# Nanobody design against a Streptomyces serine/threonine protein kinase

The target is a serine/threonine protein kinase from an unclassified Streptomyces, possibly a single domain of it.

Target sequence: MRLRRPASTAAAAVAIAAATALAASPAHAAEQWITFSYESPSGGWGYSTVTTGTSLKQLTCDQGTPDGLRTVSHLTMPNGNVHTLHASQGSGKCIDGSYSPMRGTYTLRVCLRNGAYGTDRHCDQNTFQY

Starting nanobody, numbered sequentially along the chain: QVQLQESGGGTVQPGGSLKLSCSAAPEIYFKAYAMGWFRQAPGQEREFVAGIFEKPGLPYYADSVKGRFTISRDNAMNAVYLQMNSVKAEDTAVYYCAALLSKGSFNTAANYDYWGQGTQVTVSS

Structure prediction before any mutation:
């Protein structure tokens, strides 16, 4: 037998390790994704961003030539729930929503629409992982 | 072969202005989904500063620079610019131009495919 008493100072190391364990993975810089609609023949378009963090922020903005169309975004959550926002206050105006984040695949789709109940047109979409 | 090249860095007093330029190879400039500026202070990770999307030329800014910095581009020169106004000590960093070819998080440095060598900006009183 030989050595053994090595472990006494491990108590201080354990305390330091416990303190570093309380530093859960630091929140990484908030990631941001964007989807643009295609441009309408009249020159209207829009976009939506999603910003990650302690909450998930969906921003949707109408842009381009004022043509009476609104921008509509559809954020499909990993569980299949869809958050729809209408930017209907004119070119250069935005609307937002905030949600609880969850891990998985998101789809952010952005379209133009004539009125609240019209058909989605000029749509594009992107997927991202969180 | 230089694909992205920054210029215009230097020393500036707090509250002053500085304009950075990024020359890009044409095939990178016209293929990019976005062109962006990142910065890195000593001991820090690269952080997003500003970007400009190819379609439709939409600029985008980190909150820390919004209202003070302006990104723009010149398609004839295959160039992107960062006008830095009202600079602060916290703006001291190496500034990198970068190109994002794939749709992904546009403020995440790891997603950018091409990088310049960087230009130093020092804000000192």
């Amino acid at each position: 037998m030989r050595l053994r008493r090595p472990a006494s100072t491990a108590a201080a190391a354990v305390a330091i390790a416990a303190a570093t364990a309380l530093a859960a993975s630091p929140a990484h810089a908030a990631e941001q994704w964007i989807t643009f609609s295609y441009e309408s023949p009249s020159g209207g378009w829009g976009y939506s961003t999603v910003t990650t963090g302690t909450s998930l922020k969906q921003l949707t903005c109408d842009q381009g030539t004022p043509d009476g169309l609104r921008t509509v975004s559809h954020l499909t959550m990993p569980n299949g729930n869809v958050h729809t926002l209408h930017a209907s206050q004119g070119s250069g105006k935005c609307i937002d929503g905030s949600y609880s984040p969850m891990r998985g695949t998101y789809t952010l789709r952005v379209c133009l629409r004539n009125g609240a109940y019209g058909t989605d047109r000029h749509c594009d979409q992107n997927t991202f992982q969180y | 072969q230089v694909q992205l090249q920054e210029s215009g860095g230097g020393t500036v007093q707090p509250g002053g202005s500085l304009k950075l330029s990024c020359s890009a190879a044409p095939e990178i400039y016209f293929k990019a989904y976005a062109m962006g500026w990142f910065r890195q202070a000593p001991g820090q990770e690269r952080e997003f500063v500003a970007g400009i999307f190819e379609k439709p030329g939409l600029p985008y800014y980190a909150d820390s620079v919004k209202g003070r910095f302006t990104i723009s581009r010149d398609n004839a020169m295959n160039a992107v610019y960062l006008q830095m106004n009202s600079v602060k000590a916290e703006d001291t960093a190496v500034y990198y131009c970068a190109a994002l070819l794939s749709k992904g998080s546009f403020n995440t440095a790891a997603n950018y495919d091409y990088w310049g060598q960087g230009t130093q900006v020092t804000v000192s009183s």

All structures and binding effects here come from computation, not measurement.

## The CDR loops along the target's Gln32–Tyr38 strand

Step 1. Note: changing binder asparagine 107 to serine is expected to weaken the complex greatly. In CDR3, Asn107 hydrogen-bonds to the backbone of target Ala30 and Gln32 and to the Gln32 side chain. Serine is probably too short to maintain this network, though the variant has no reliable pose to inspect.

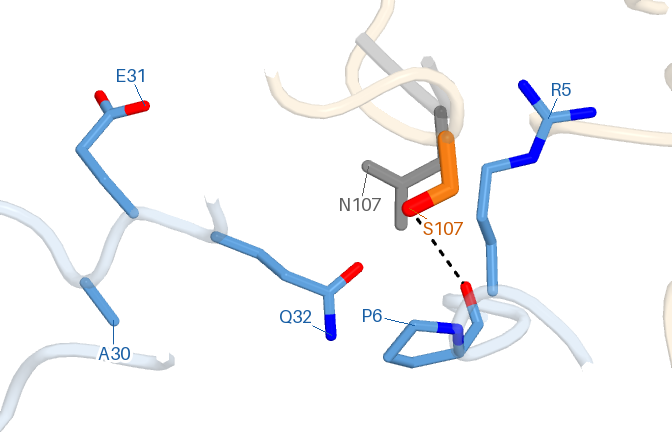
Asparagine 107 to serine near target Ala30, Glu31 and Gln32, with the old side chain gray, the new one orange and target residues blue. Throughout, dashed lines are the polar contacts of just the one model drawn; only those that persist from model to model count as bonds in the text.

Step 2. Following lysine 55 to alanine in CDR2, predicted binding improves. The lysine only grazes target Phe36 and Tyr38, whereas alanine rests against Tyr38. The pose shifts, and binder Tyr33 gains contact with target Phe36 as binder Pro56 loses it, so the benefit may come from reseating the loops. This design becomes the current lead.

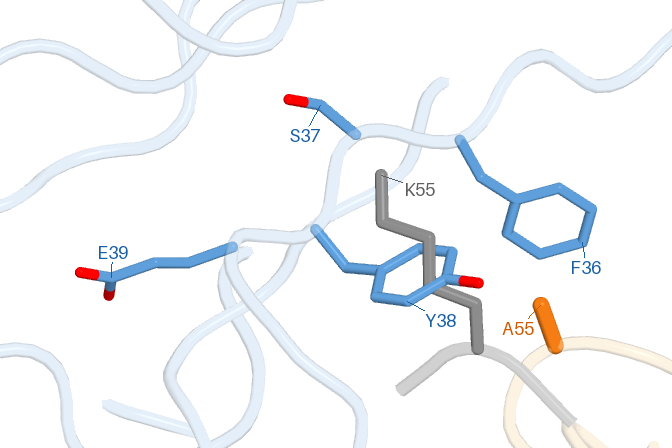
Lysine 55 to alanine beside target Phe36 and Tyr38.

Step 3. Relative to the current lead, tyrosine 60 to threonine with phenylalanine 106 to tryptophan seems to strongly disfavor complex formation. Binder Tyr60 hydrogen-bonds to target Gln32, and binder Phe106 lies against target Gln32, Trp33 and Ile34. Threonine may fall short or tryptophan may crowd the site, but no dependable pose emerges to tell.

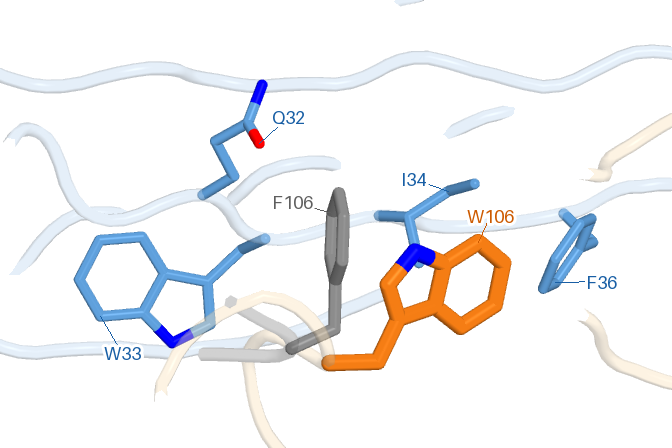
Phenylalanine 106 to tryptophan near target Gln32, Trp33 and Ile34, with the variant laid onto the earlier pose.

Step 4. Note: tyrosine 33 to phenylalanine with serine 105 to threonine is expected to weaken the complex considerably. Both binder positions keep their packing partners in a shifted pose. However, removing the CDR1 tyrosine's hydroxyl costs a hydrogen bond to the target Ile34 backbone. That loss or threonine's added bulk could be responsible.

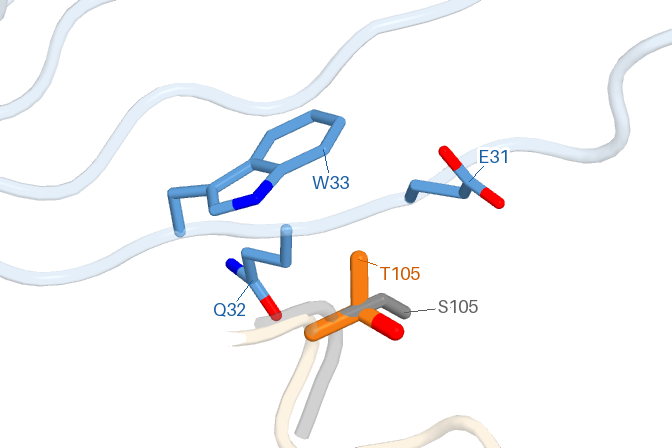
Serine 105 to threonine near target Glu31 and Trp33, with the old binder laid onto the new pose.

Step 5. Following tyrosine 29 to phenylalanine, alanine 55 to arginine and tyrosine 60 to tryptophan, the complex shows improved predicted binding. Binder position 29 makes no lasting target contact, and Arg55 keeps alanine's contact with target Tyr38. Trp60 preserves the hydrogen bond to target Gln32 and the contact with Thr49, while its larger ring reaches Tyr47. The pose shifts, and binder Lys103 gains a backbone hydrogen bond with target Asn126. The added aromatic packing plausibly helps, though no substitution is isolated. All three carry forward.

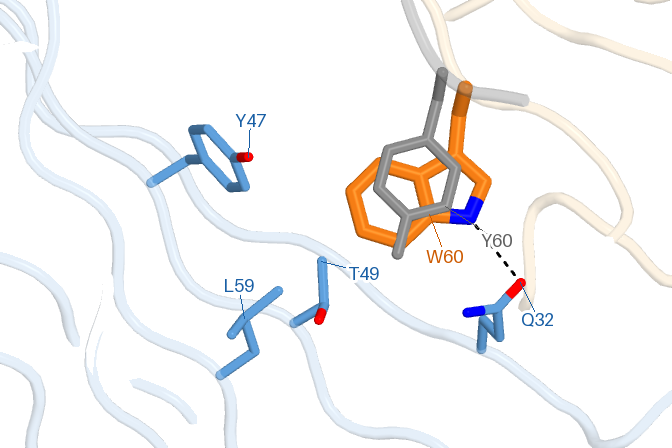
Tyrosine 60 to tryptophan among target Gln32, Tyr47 and Thr49.

Step 6. Relative to the current lead, serine 105 to alanine with phenylalanine 106 to glutamine seems to sharply disfavor binding. Alanine cannot make serine's hydrogen bond to the target Gln32 backbone. Glutamine retains the main-chain bond at 106 but loses the ring's packing on target Gln32, Trp33 and Ile34. Either loss could matter.

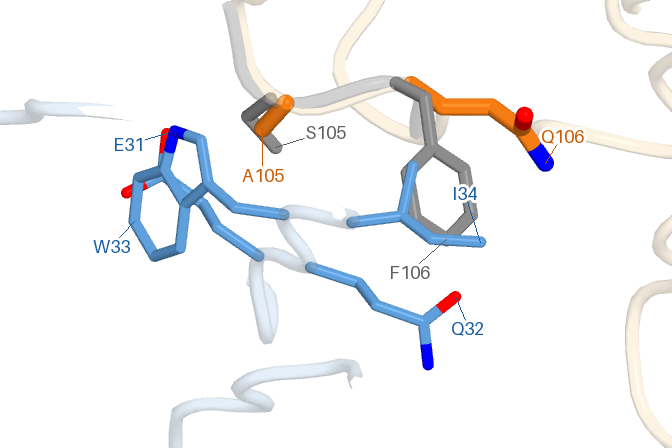
Serine 105 to alanine and phenylalanine 106 to glutamine beside target Glu31 through Ile34.

Step 7. Note: arginine 55 to lysine, serine 105 to asparagine and phenylalanine 106 to tyrosine are together expected to weaken the complex severely. The model cannot place this variant with confidence. Enlarging two neighboring CDR3 residues may spoil their fit against target Gln32 and Trp33, but the cause is unresolved.

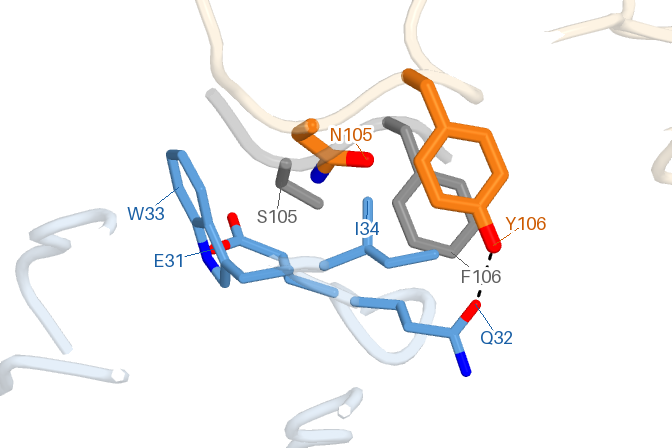
Serine 105 to asparagine and phenylalanine 106 to tyrosine near target Glu31 through Ile34.

## CDR2 and the target's aromatic patch

Step 8. Following proline 56 to glycine and leucine 58 to phenylalanine, predicted binding is impaired. Binder Phe58 keeps leucine's contacts with target Phe36, Trp45 and Tyr47 and adds Ile34. Glycine gives up proline's packing on target Phe36 and Trp45, and this loss, or a more flexible loop, may outweigh the added contact.

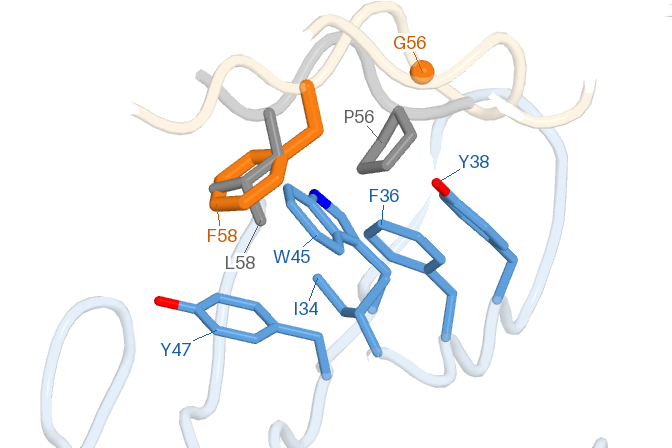
Proline 56 to glycine and leucine 58 to phenylalanine near target Phe36, Trp45 and Tyr47.

Step 9. Relative to the current lead, proline 56 to phenylalanine with glycine 57 to aspartate seems to favor complex formation. The new ring leaves target Phe36 and spans Tyr38, Pro41 and Trp45, a surface suited to a flat nonpolar group. Binder Arg55 now lies on target Phe36 and hydrogen-bonds to Tyr38. Asp57 makes no persistent contact but could influence loop shape. The pair joins the current lead.

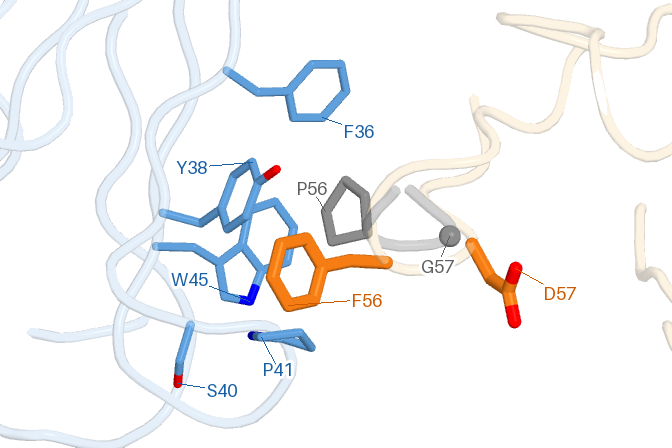
Proline 56 to phenylalanine and glycine 57 to aspartate near target Tyr38, Pro41 and Trp45.

Step 10. Note: phenylalanine 56 to proline, leucine 58 to phenylalanine and tryptophan 60 to tyrosine are expected to weaken the complex markedly. Binder Pro56 misses target Pro41, Tyr60 lacks tryptophan's packing on target Tyr47 and Thr49, and Phe58 finds no new partner. The pose shifts, and binder Arg55 loses its hydrogen bond to target Tyr38. Reduced coverage of the patch is a likely explanation.

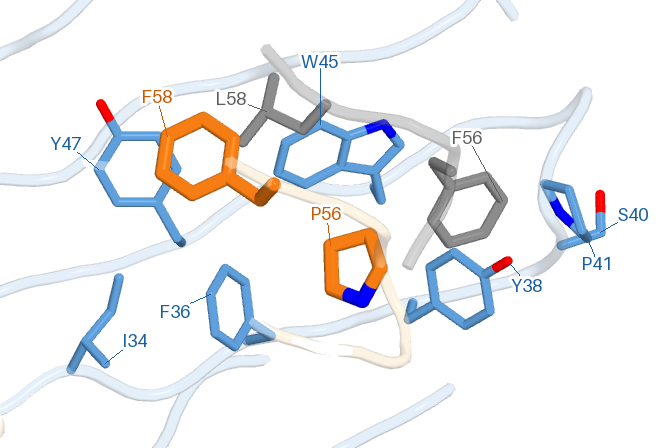
Phenylalanine 56 to proline and leucine 58 to phenylalanine near target Phe36, Tyr38, Pro41 and Trp45.

## The Gln32 region and the neighboring aromatic surface

Step 11. Following serine 105 to asparagine alone, the complex shows greatly impaired predicted binding. The longer side chain hydrogen-bonds to target Glu31 instead of the Gln32 backbone, and binder Lys103 trades its bond with target Asn126 for one with Gln125. Serine's small size and hydroxyl apparently fit this spot better.

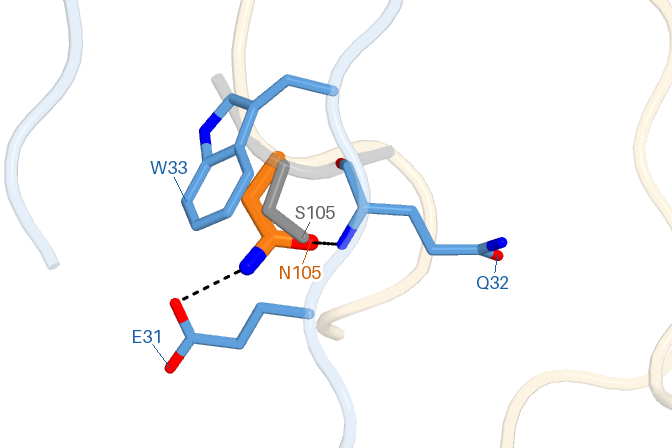
Serine 105 to asparagine beside target Glu31, Gln32 and Trp33.

Step 12. Relative to the current lead, alanine 34 to isoleucine, leucine 58 to valine and serine 105 to proline seem to strongly disfavor binding. Binder position 34 has no stable target contact either way. The shorter valine no longer reaches target Tyr47, and proline cannot donate serine's hydrogen bond. Binder Asn107 also loses a bond to target Gln32, so the penalty may be shared.

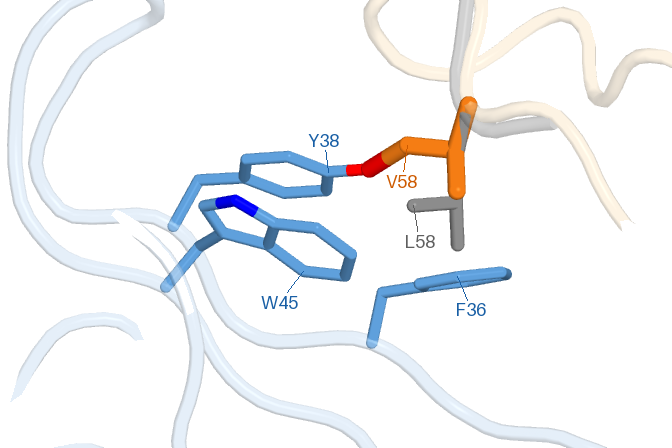
Leucine 58 to valine near target Phe36 and Trp45, with the old binder laid onto the new pose.

Step 13. Note: leucine 58 to proline, phenylalanine 106 to tyrosine and asparagine 107 to isoleucine are expected to weaken the complex greatly. No trustworthy pose results. Isoleucine lacks the amide that bonds to target Ala30 and Gln32, and proline may distort CDR2, but the contributions cannot be separated.

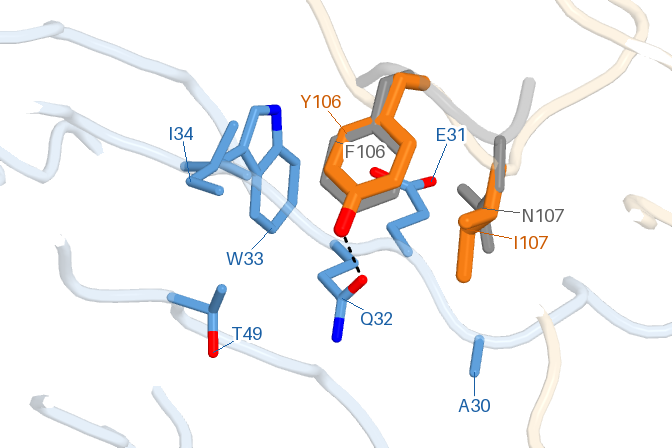
Phenylalanine 106 to tyrosine and asparagine 107 to isoleucine near target Ala30 through Ile34.

Step 14. Following phenylalanine 53 to methionine and phenylalanine 106 to isoleucine, predicted binding falls steeply. Binder Met53 still touches target Ile34 and Phe36, but binder Ile106 loses target Trp33 and Ile34. CDR2 also loses contact with target Trp45 at position 58 and Tyr47 at position 60, suggesting a looser fit overall.

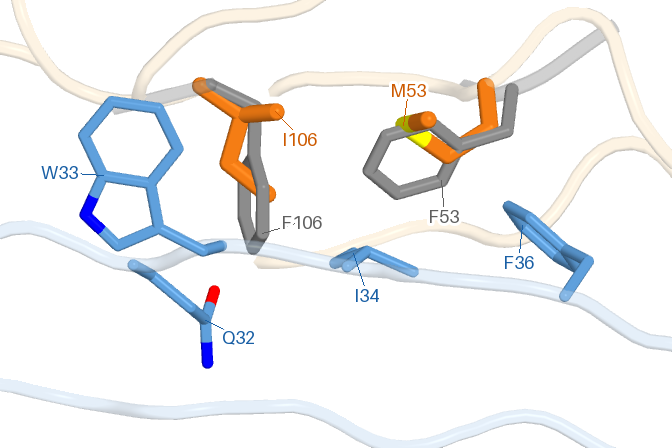
Phenylalanine 53 to methionine and phenylalanine 106 to isoleucine near target Trp33, Ile34 and Phe36.

Step 15. Relative to the current lead, arginine 55 to tyrosine with tryptophan 60 to glycine seems to heavily disfavor complex formation. Binder Tyr55 keeps touching target Phe36 and Tyr38 and adds Leu3, but lacks arginine's hydrogen bond. Glycine forfeits all of tryptophan's contacts with target Gln32, Tyr47 and Thr49, and the pose shifts. The vacancy at 60 is plausibly the larger cost.

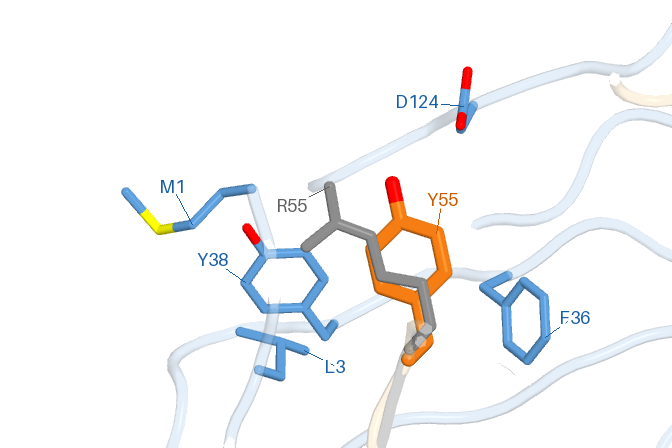
Arginine 55 to tyrosine near target Leu3, Phe36 and Tyr38, with the old binder laid onto the new pose.

Step 16. Note: phenylalanine 106 to leucine alone is expected to weaken the complex substantially. The main-chain bond to target Gln32 survives, but the side-chain packing disappears, and binder Tyr33 loses its hold on target Ile34. Hydrophobicity alone appears insufficient. Since variants with tyrosine or tryptophan also fare poorly, albeit alongside other substitutions, the site probably favors phenylalanine's particular shape.

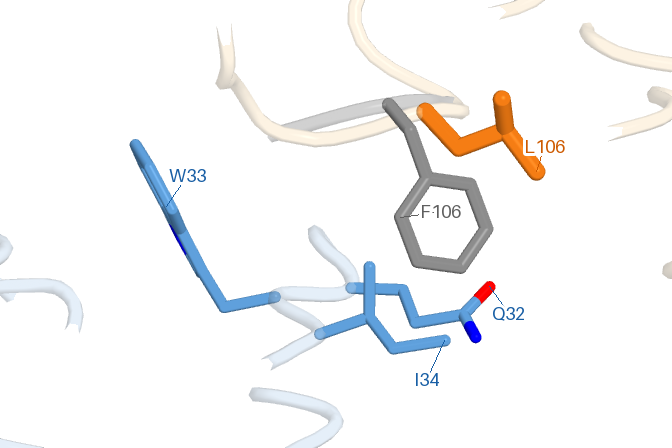
Phenylalanine 106 to leucine beside target Gln32, Trp33 and Ile34.

## The whole interface

The best design comes from step 9. It has a confidently modelled interface and is predicted to bind far better than the start, from which it differs at Phe29, Arg55, Phe56, Asp57 and Trp60.

Final sequence: QVQLQESGGGTVQPGGSLKLSCSAAPEIFFKAYAMGWFRQAPGQEREFVAGIFERFDLPWYADSVKGRFTISRDNAMNAVYLQMNSVKAEDTAVYYCAALLSKGSFNTAANYDYWGQGTQVTVSS

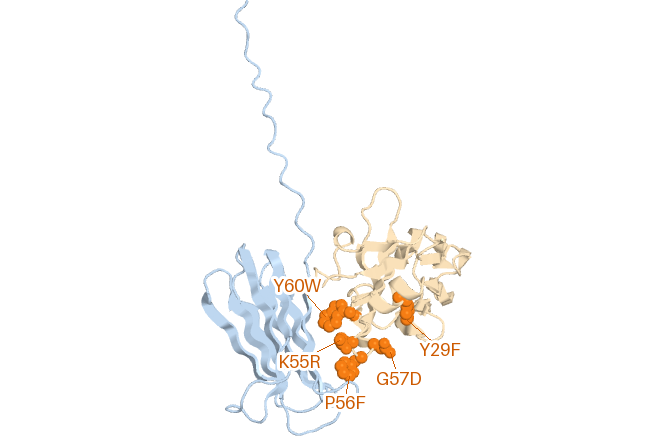
The final complex, with the target pale blue, the binder pale orange and side chains that differ from the start as orange spheres.

Against target Ala30 through Ile34, the predictions favor a binder with a small hydroxyl side chain at 105, a phenyl ring at 106 and an amide at 107, each supported by a single-substitution comparison. The models also keep binder Tyr33 bonded to the target Ile34 backbone, binder Phe53 on target Ile34 and Phe36, and binder Lys103 in a salt bridge with target Asp124.

Across target Phe36, Tyr38, Trp45 and Tyr47, they favor broad packing: phenylalanine at binder position 56, leucine at 58 and tryptophan at 60, with arginine at 55 adding a hydrogen bond. These preferences are less certain because they come from combined substitutions. The predictions argue against replacing binder residues 105 to 107, dropping the hydroxyl at 33, or shrinking the side chains at 56, 58 and 60.